# Designing a nanobody against a CsbD-like protein

The target is a CsbD-like domain-containing protein from Pirellulaceae.

Target sequence: MNWKQVKRQWPAVQNGIKRTWGKIDEMDLKMIHGERESFIRILAQRYHYTEAVAETKVDQFVACLQPDNESHQLPSWVSQRLQRCWDHVHFTSRR

Starting nanobody, numbered sequentially along the chain: DVQLQASGGGSVQAGGSLRLSCVASQNVYSFFQTGWYRQVPGSQRERVALIYDGRAYYAGSVEGRFTISRDNAKNSIYLQMNNLKPEDSAVYYCRADTRRDYWGQGTQVTVSS

Folding the sequences together gives this model.
Amino acid sequence: MNWKQVKRQWPAVQNGIKRTWGKIDEMDLKMIHGERESFIRILAQRYHYTEAVAETKVDQFVACLQPDNESHQLPSWVSQRLQRCWDHVHFTSRR
Amino acid sequence: DVQLQASGGGSVQAGGSLRLSCVASQNVYSFFQTGWYRQVPGSQRERVALIYDGRAYYAGSVEGRFTISRDNAKNSIYLQMNNLKPEDSAVYYCRADTRRDYWGQGTQVTVSS
């Protein structure tokens, strides 16, 4: 997704964030409000990442997002594909 | 570093009001994030009200009843709590976030039915 799509689909993106980063809560999500810079800063603060590391993780996460369209009947394998993308991003970022 | 001292807790009847104060050892506008948390025994601390990037944010359970503010002349952060409910009973902690987390010692709020 791009950041215009992230803002447009913010409720769905929030669910992905909560699944990826358990320390991010509802108040953090309100503070982020679909803004890239806020997402980077808040993630860095909650997880004690450098801003450079947080920027990488945020951009990789957004790159893995599928637009919520729009395809009302996405097959279940689409969800599994997104999960594998998240798992790869998490594993690589831990290193 | 940053020292925080919380006060203003006490006992009050449901529907009552309290104002919590947190005095900081430095300019309260210098914090990346600041605000109030609360904790009931056996539970994790939860966020109640925060100031981030000049804007106030509230937990849904307190929105419309609580107001966070700052007074730089007094190096203080306040939480005005109105229409208190028994479920608001907890130890309230102020927090300042810079490159490190700094916490006040907590102040007890008890709301009776």

All structures and binding changes here are computational predictions, with no measurement to confirm them.

## CDR1 and CDR2 along the helical face

Round 1. The binder's Gln33, in CDR1, only grazes target Met31. What does Q33V do?

Result: The variant scores below the starting design, which remains the parent, the best design so far. No reliable bound pose emerges, so the cause is unclear.

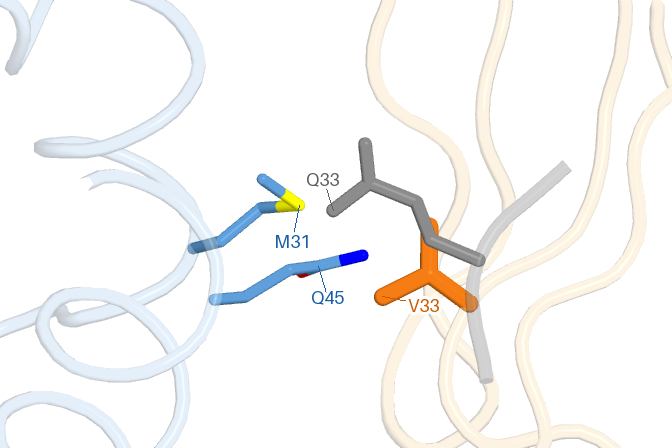
Q33V near target Met31 and Gln45, with the old side chain gray, the new one orange and target residues blue. Here and below, any dashes link polar atoms that lie close in one sampled model; the description keeps to bonds found in a majority of the models.

Round 2. In CDR2, Leu50 rests on target Met27 and Met31, while Tyr58 brushes Met27. How does L50G + Y58L fare?

Result: The modelled interaction gets stronger, and this becomes the parent. Gly50 only skims the two methionines, and Leu58 lightly touches target Met27 and Lys30. Elsewhere, the binder's Gln33 gains contact with target Gln45 and a hydrogen bond to Arg46, while its Asp97 forms a salt bridge with that arginine. Less bulk may let the nanobody settle differently, though neither swap is tested alone.

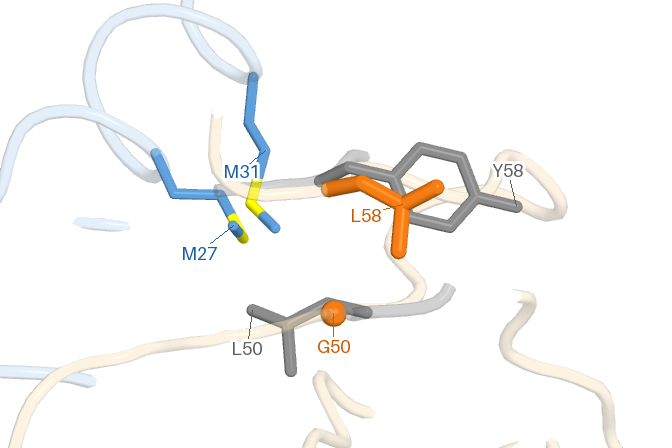
L50G + Y58L beside target Met27 and Met31.

Round 3. Phe32 in CDR1 now makes only glancing contact with target Gln45. Does F32H change anything?

Result: The prediction is about level, and the parent stays. His32 has no lasting contact, and the binder's Gln33 shifts its packing from target Gln45 to Met31. The phenyl ring probably contributes little at this stage.

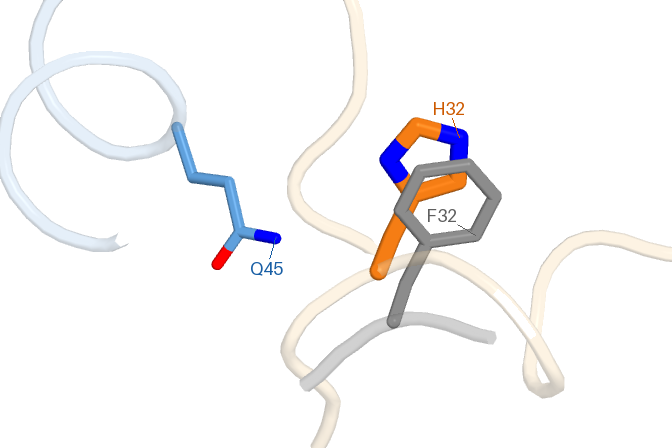
F32H beside target Gln45.

## CDR2 and CDR3 contacts

Round 4. Tyr52 in CDR2 lies against target Met31, Ser38, Arg41 and Ile42, hydrogen-bonding to Ser38. Asp97 in CDR3 pairs with target Arg46. What follows from Y52S + D97W?

Result: This pair scores far below the parent and has no dependable pose. Serine lacks the ring's broad surface and tryptophan lacks the charge, so either loss could be responsible.

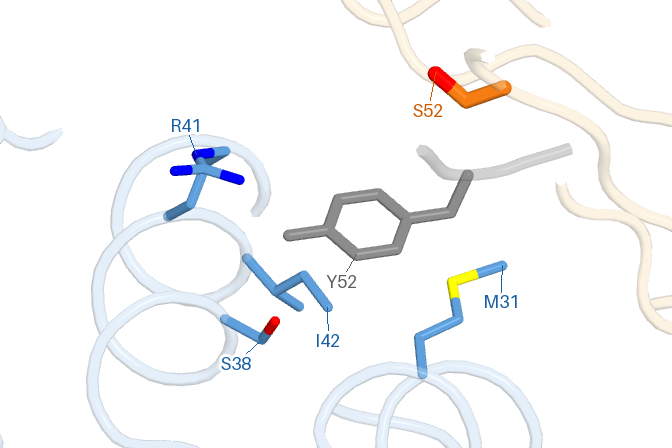
Y52S overlaid on the earlier pose, with target Met31, Ser38, Arg41 and Ile42.

Round 5. Arg99 in CDR3 makes a backbone hydrogen bond with target His48. What if the same Tyr52 swap has a different partner, in Y52S + R99L?

Result: The variant comes out far behind in the prediction, again without a settled pose. The shared swap casts suspicion on losing Tyr52, without proving it.

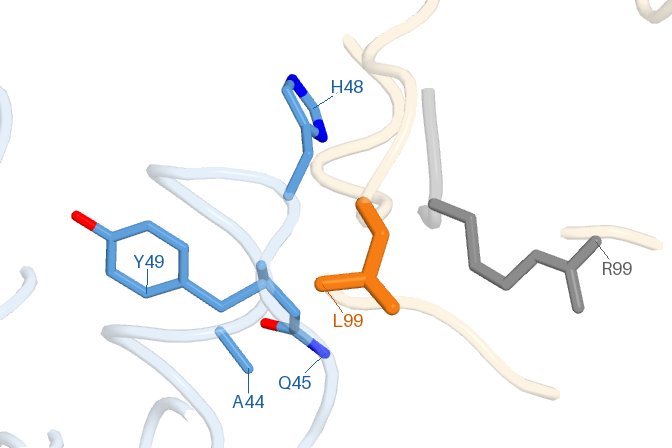
R99L overlaid on the earlier pose, with target Ala44, Gln45, His48 and Tyr49.

## Around the target's Met31, Ile42 and Gln45

Round 6. In CDR1, Val28 has no stable target contact, while Gln33 lies against target Gln45 and hydrogen-bonds to it and to Arg46. Where does V28I + Q33I land?

Result: It scores far above the parent and replaces it. Ile28 makes no steady contact either, but Ile33 packs against target Met31. In CDR3, Thr98 gains a backbone hydrogen bond with target Gln45 and Asp101 also bonds to it, while Arg99 loses its bond to target His48. A hydrophobic side chain beside methionine plausibly helps, although the swaps cannot be credited separately.

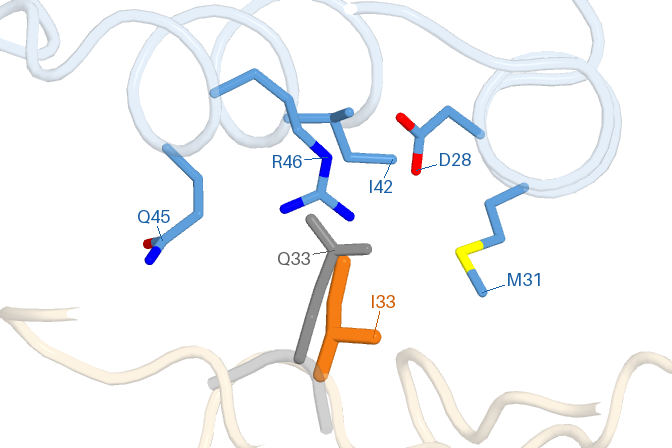
Q33I among target Asp28, Met31, Ile42, Gln45 and Arg46.

Round 7. The binder's Tyr52 covers target Met31, Ser38 and Ile42 and still bonds to Ser38, while Thr98 holds its backbone bond with target Gln45. How about Y52W + T98Q?

Result: The modelled interaction gets much weaker, with no trustworthy pose. Tryptophan is larger and lacks the hydroxyl, so it may fit poorly, but Gln98 could also disturb CDR3.

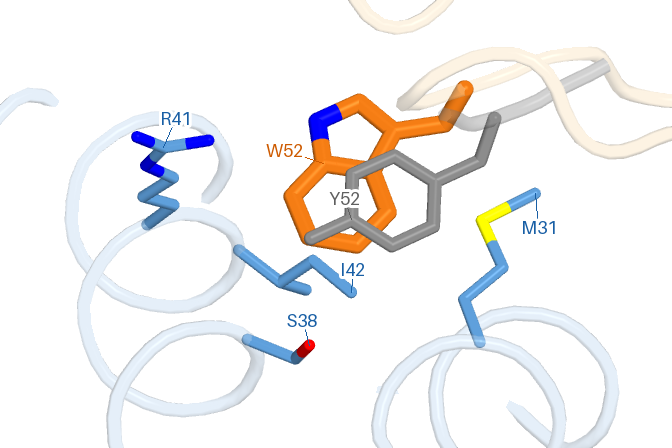
Y52W beside target Met31, Ser38, Arg41 and Ile42.

Round 8. The binder's Phe32 now sits against target Arg41, Ile42 and Gln45. What is the effect of F32L?

Result: Leucine comes out ahead in the prediction and is carried forward. It keeps Arg41 and Gln45 but gives up Ile42, so extra contacts do not explain the gain. A smaller, more flexible side chain may fit better along their carbon stems.

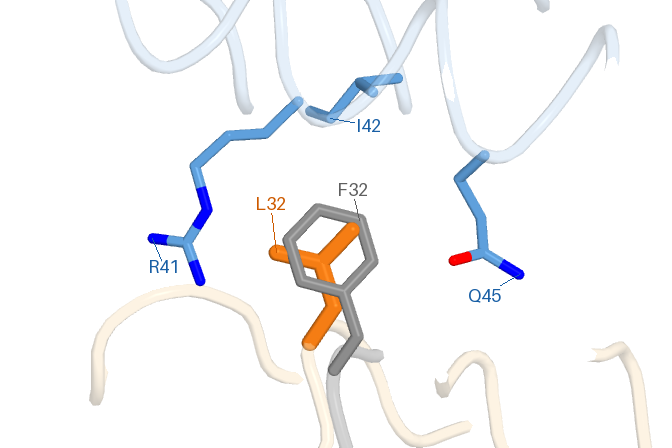
F32L beside target Arg41, Ile42 and Gln45.

Round 9. The binder's Ile33 now touches both target Met31 and Ile42, as does Tyr52. What happens with I33F + Y52L?

Result: The variant scores far below the parent, and its placement is uncertain. Phe33 may crowd the patch, and Leu52 cannot hydrogen-bond to target Ser38.

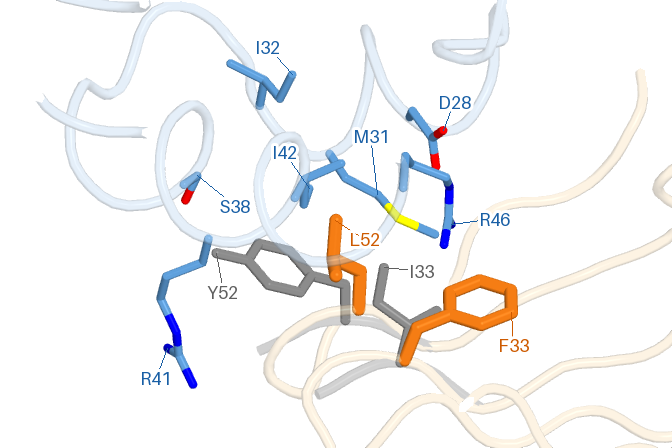
I33F + Y52L overlaid on the earlier pose, with target residues including Met31, Ser38 and Ile42.

Round 10. Leu32 leans on target Arg41 and Gln45, while nearby Thr34 has no regular target contact. How does L32F + T34V compare?

Result: The modelled interaction weakens sharply. Phe32 touches the same two residues and Val34 makes no steady contact, so the contacts offer no explanation. Undoing round 8 probably accounts for part of the drop, and Val34 may act indirectly.

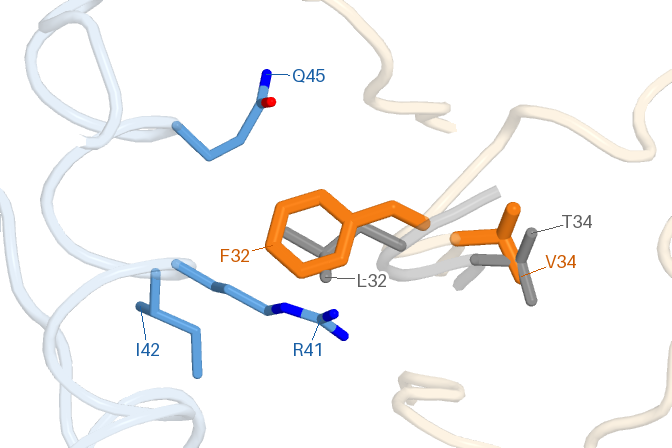
L32F + T34V near target Arg41, Ile42 and Gln45.

Round 11. The binder's Leu32 meets target Arg41 and Gln45, and its Tyr52 bonds to target Ser38. What does L32V + Y52H bring?

Result: It falls far behind in the prediction, with no convincing pose. Both replacements are shorter and may not reach their partners.

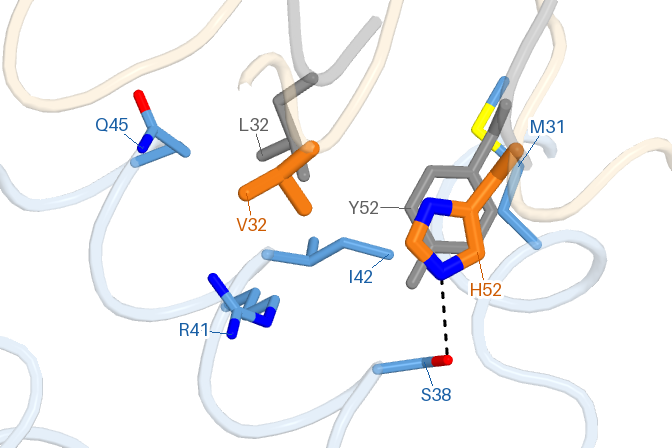
L32V + Y52H with target Met31, Ser38, Arg41, Ile42 and Gln45.

Round 12. The binder's Ile33 spans target Met31 and Ile42. What does I33S do on its own?

Result: Serine scores far below isoleucine. It holds no steady contact, and new packing of the binder's framework Arg47 on target Met31 does not compensate. This single swap shows that Ile33 matters in the model, probably by covering hydrophobic surface.

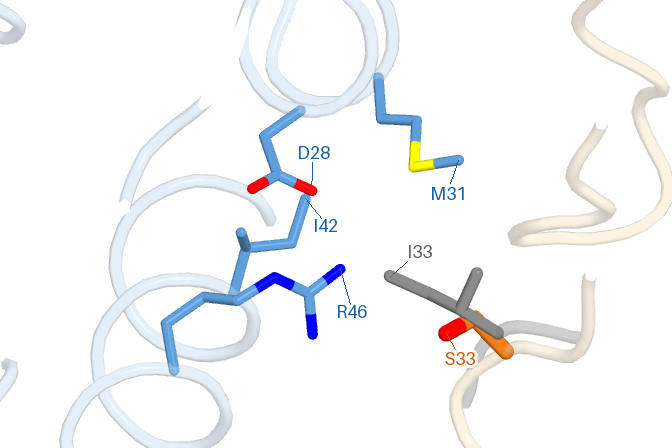
I33S among target Asp28, Met31, Ile42 and Arg46.

Round 13. Leu32 contacts target Arg41 and Gln45, and Ile33 contacts target Met31 and Ile42. How does L32I + I33V turn out?

Result: The modelled interaction becomes much weaker. Ile32 keeps only Gln45, Val33 keeps only Met31, and the binder's Asp101 loses its bond to Gln45. Reach and branching seem to matter as well as hydrophobicity.

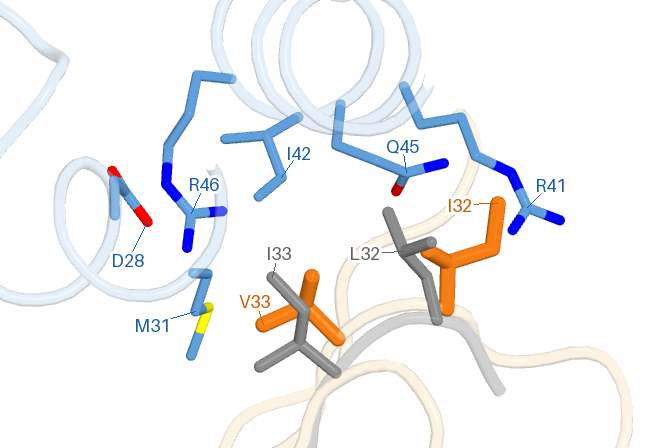
L32I + I33V with target residues including Met31, Arg41, Ile42 and Gln45.

## CDR2 and CDR3 beside Met27 and Arg46 of the target

Round 14. In CDR2, Ile51 just brushes target Met31, while Tyr57 lies across target Met27, Lys30 and Met31. What comes of I51W + Y57L?

Result: The pair scores far below the parent and yields no reliable pose. Leucine may cover less of that surface than a flat ring, or bulky Trp51 may distort the loop.

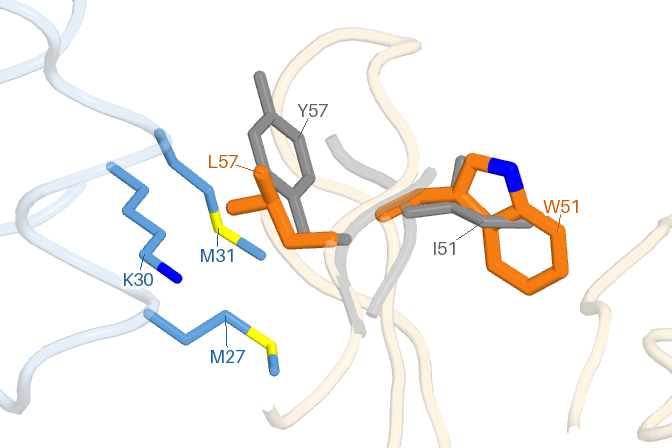
I51W + Y57L overlaid on the earlier pose, with target Met27, Lys30 and Met31.

Round 15. The binder's Tyr52 and Tyr57 both touch target Met31, with Tyr52 also bonding to Ser38. What about Y52F + Y57I?

Result: The prediction puts this far behind, with the pose unresolved. Phe52 lacks only the hydroxyl, hinting that the Ser38 bond matters, but losing the ring at 57 could equally be the cause.

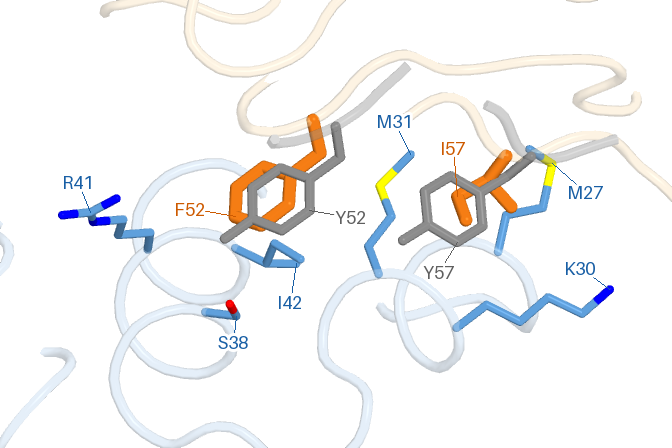
Y52F + Y57I with target residues including Met27, Lys30, Met31 and Ser38.

Round 16. Ile51 has slight contact with target Met31, and Asp97 rests on target Gln45 while salt-bridging Arg46. Where does I51Y + D97T stand?

Result: It scores far below the parent, with no credible pose. Neutral threonine cannot form the salt bridge, though added bulk at 51 may also hurt.

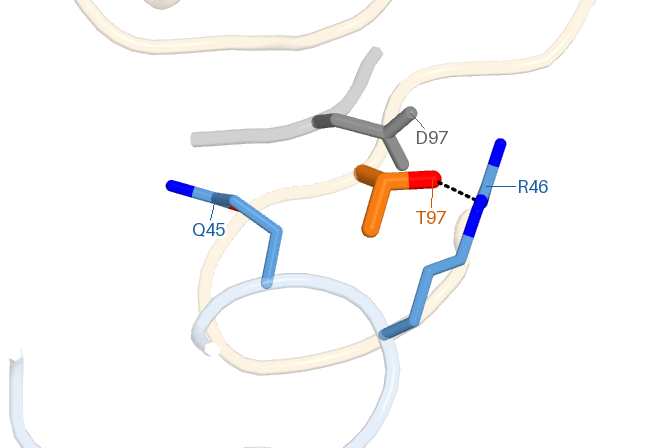
D97T beside target Gln45 and Arg46.

Round 17. The binder's Ile33 sits on target Met31 and Ile42, and its Asp97 pairs with target Arg46. What happens with two rings, I33F + D97Y?

Result: The modelled interaction gets far weaker, and no pose is well defined. Crowding at 33, lost charge at 97, or both could explain it.

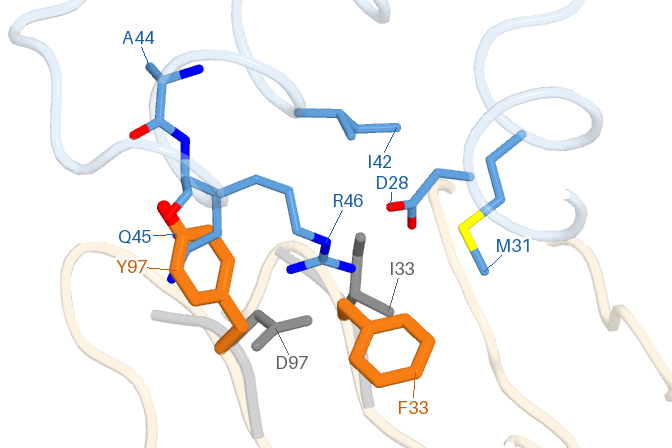
I33F + D97Y overlaid on the earlier pose, with target residues including Met31, Ile42 and Arg46.

Round 18. Leu58 grazes target Met27 and Lys30, and Arg99 grazes target Gln45. Does L58A + R99N make a difference?

Result: It comes out behind in the prediction, so the parent stays. Ala58 keeps the same faint contacts and Asn99 has no steady one, changes too small to explain the loss clearly.

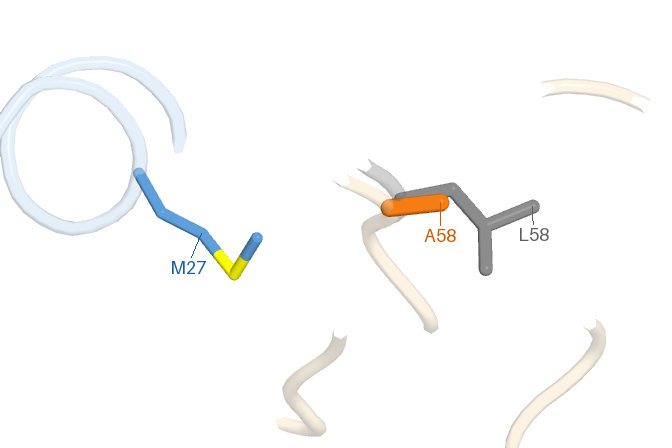
L58A beside target Met27.

## What the target wants

The best design comes from round 8 and carries V28I + F32L + Q33I + L50G + Y58L. It scores far above the start, with a confidently predicted interface.

Final sequence: DVQLQASGGGSVQAGGSLRLSCVASQNIYSFLITGWYRQVPGSQRERVAGIYDGRAYLAGSVEGRFTISRDNAKNSIYLQMNNLKPEDSAVYYCRADTRRDYWGQGTQVTVSS

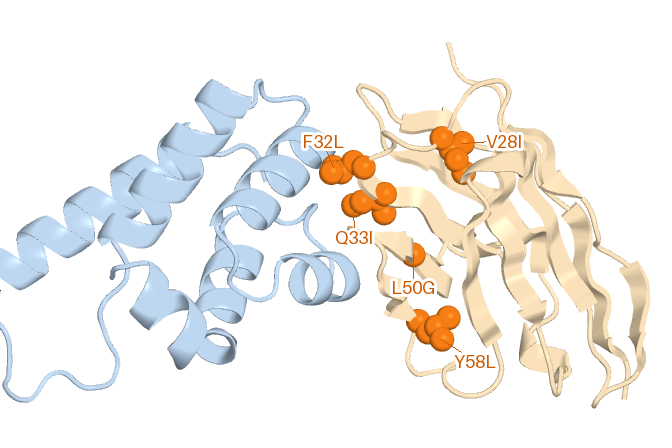
The final complex, with the target pale blue, the binder pale orange and side chains that differ from the start as orange spheres.

The predictions favor precisely sized hydrophobic side chains in CDR1: leucine at 32 against target Arg41 and Gln45, and isoleucine at 33 over target Met31 and Ile42. In CDR2 they favor Tyr52, which combines packing with a hydrogen bond to target Ser38, and Tyr57 across target Met27, Lys30 and Met31. Gly50 and Leu58 are favored as a pair.

Polar contacts complete the modelled interface. The binder's Asp97 pairs with target Arg46, while its Thr98 and Asp101 bond to target Gln45. Framework Arg47 forms salt bridges with target Asp25 and Asp28. Both it and the binder's Arg95 sit near the like-charged target Arg46, but neither is ever swapped.

The predictions argue against serine at 33 and a return to phenylalanine at 32. They also discourage valine or phenylalanine at 33, large rings at 51, and replacing Tyr52, Tyr57 or Asp97, though most of that evidence comes from paired swaps.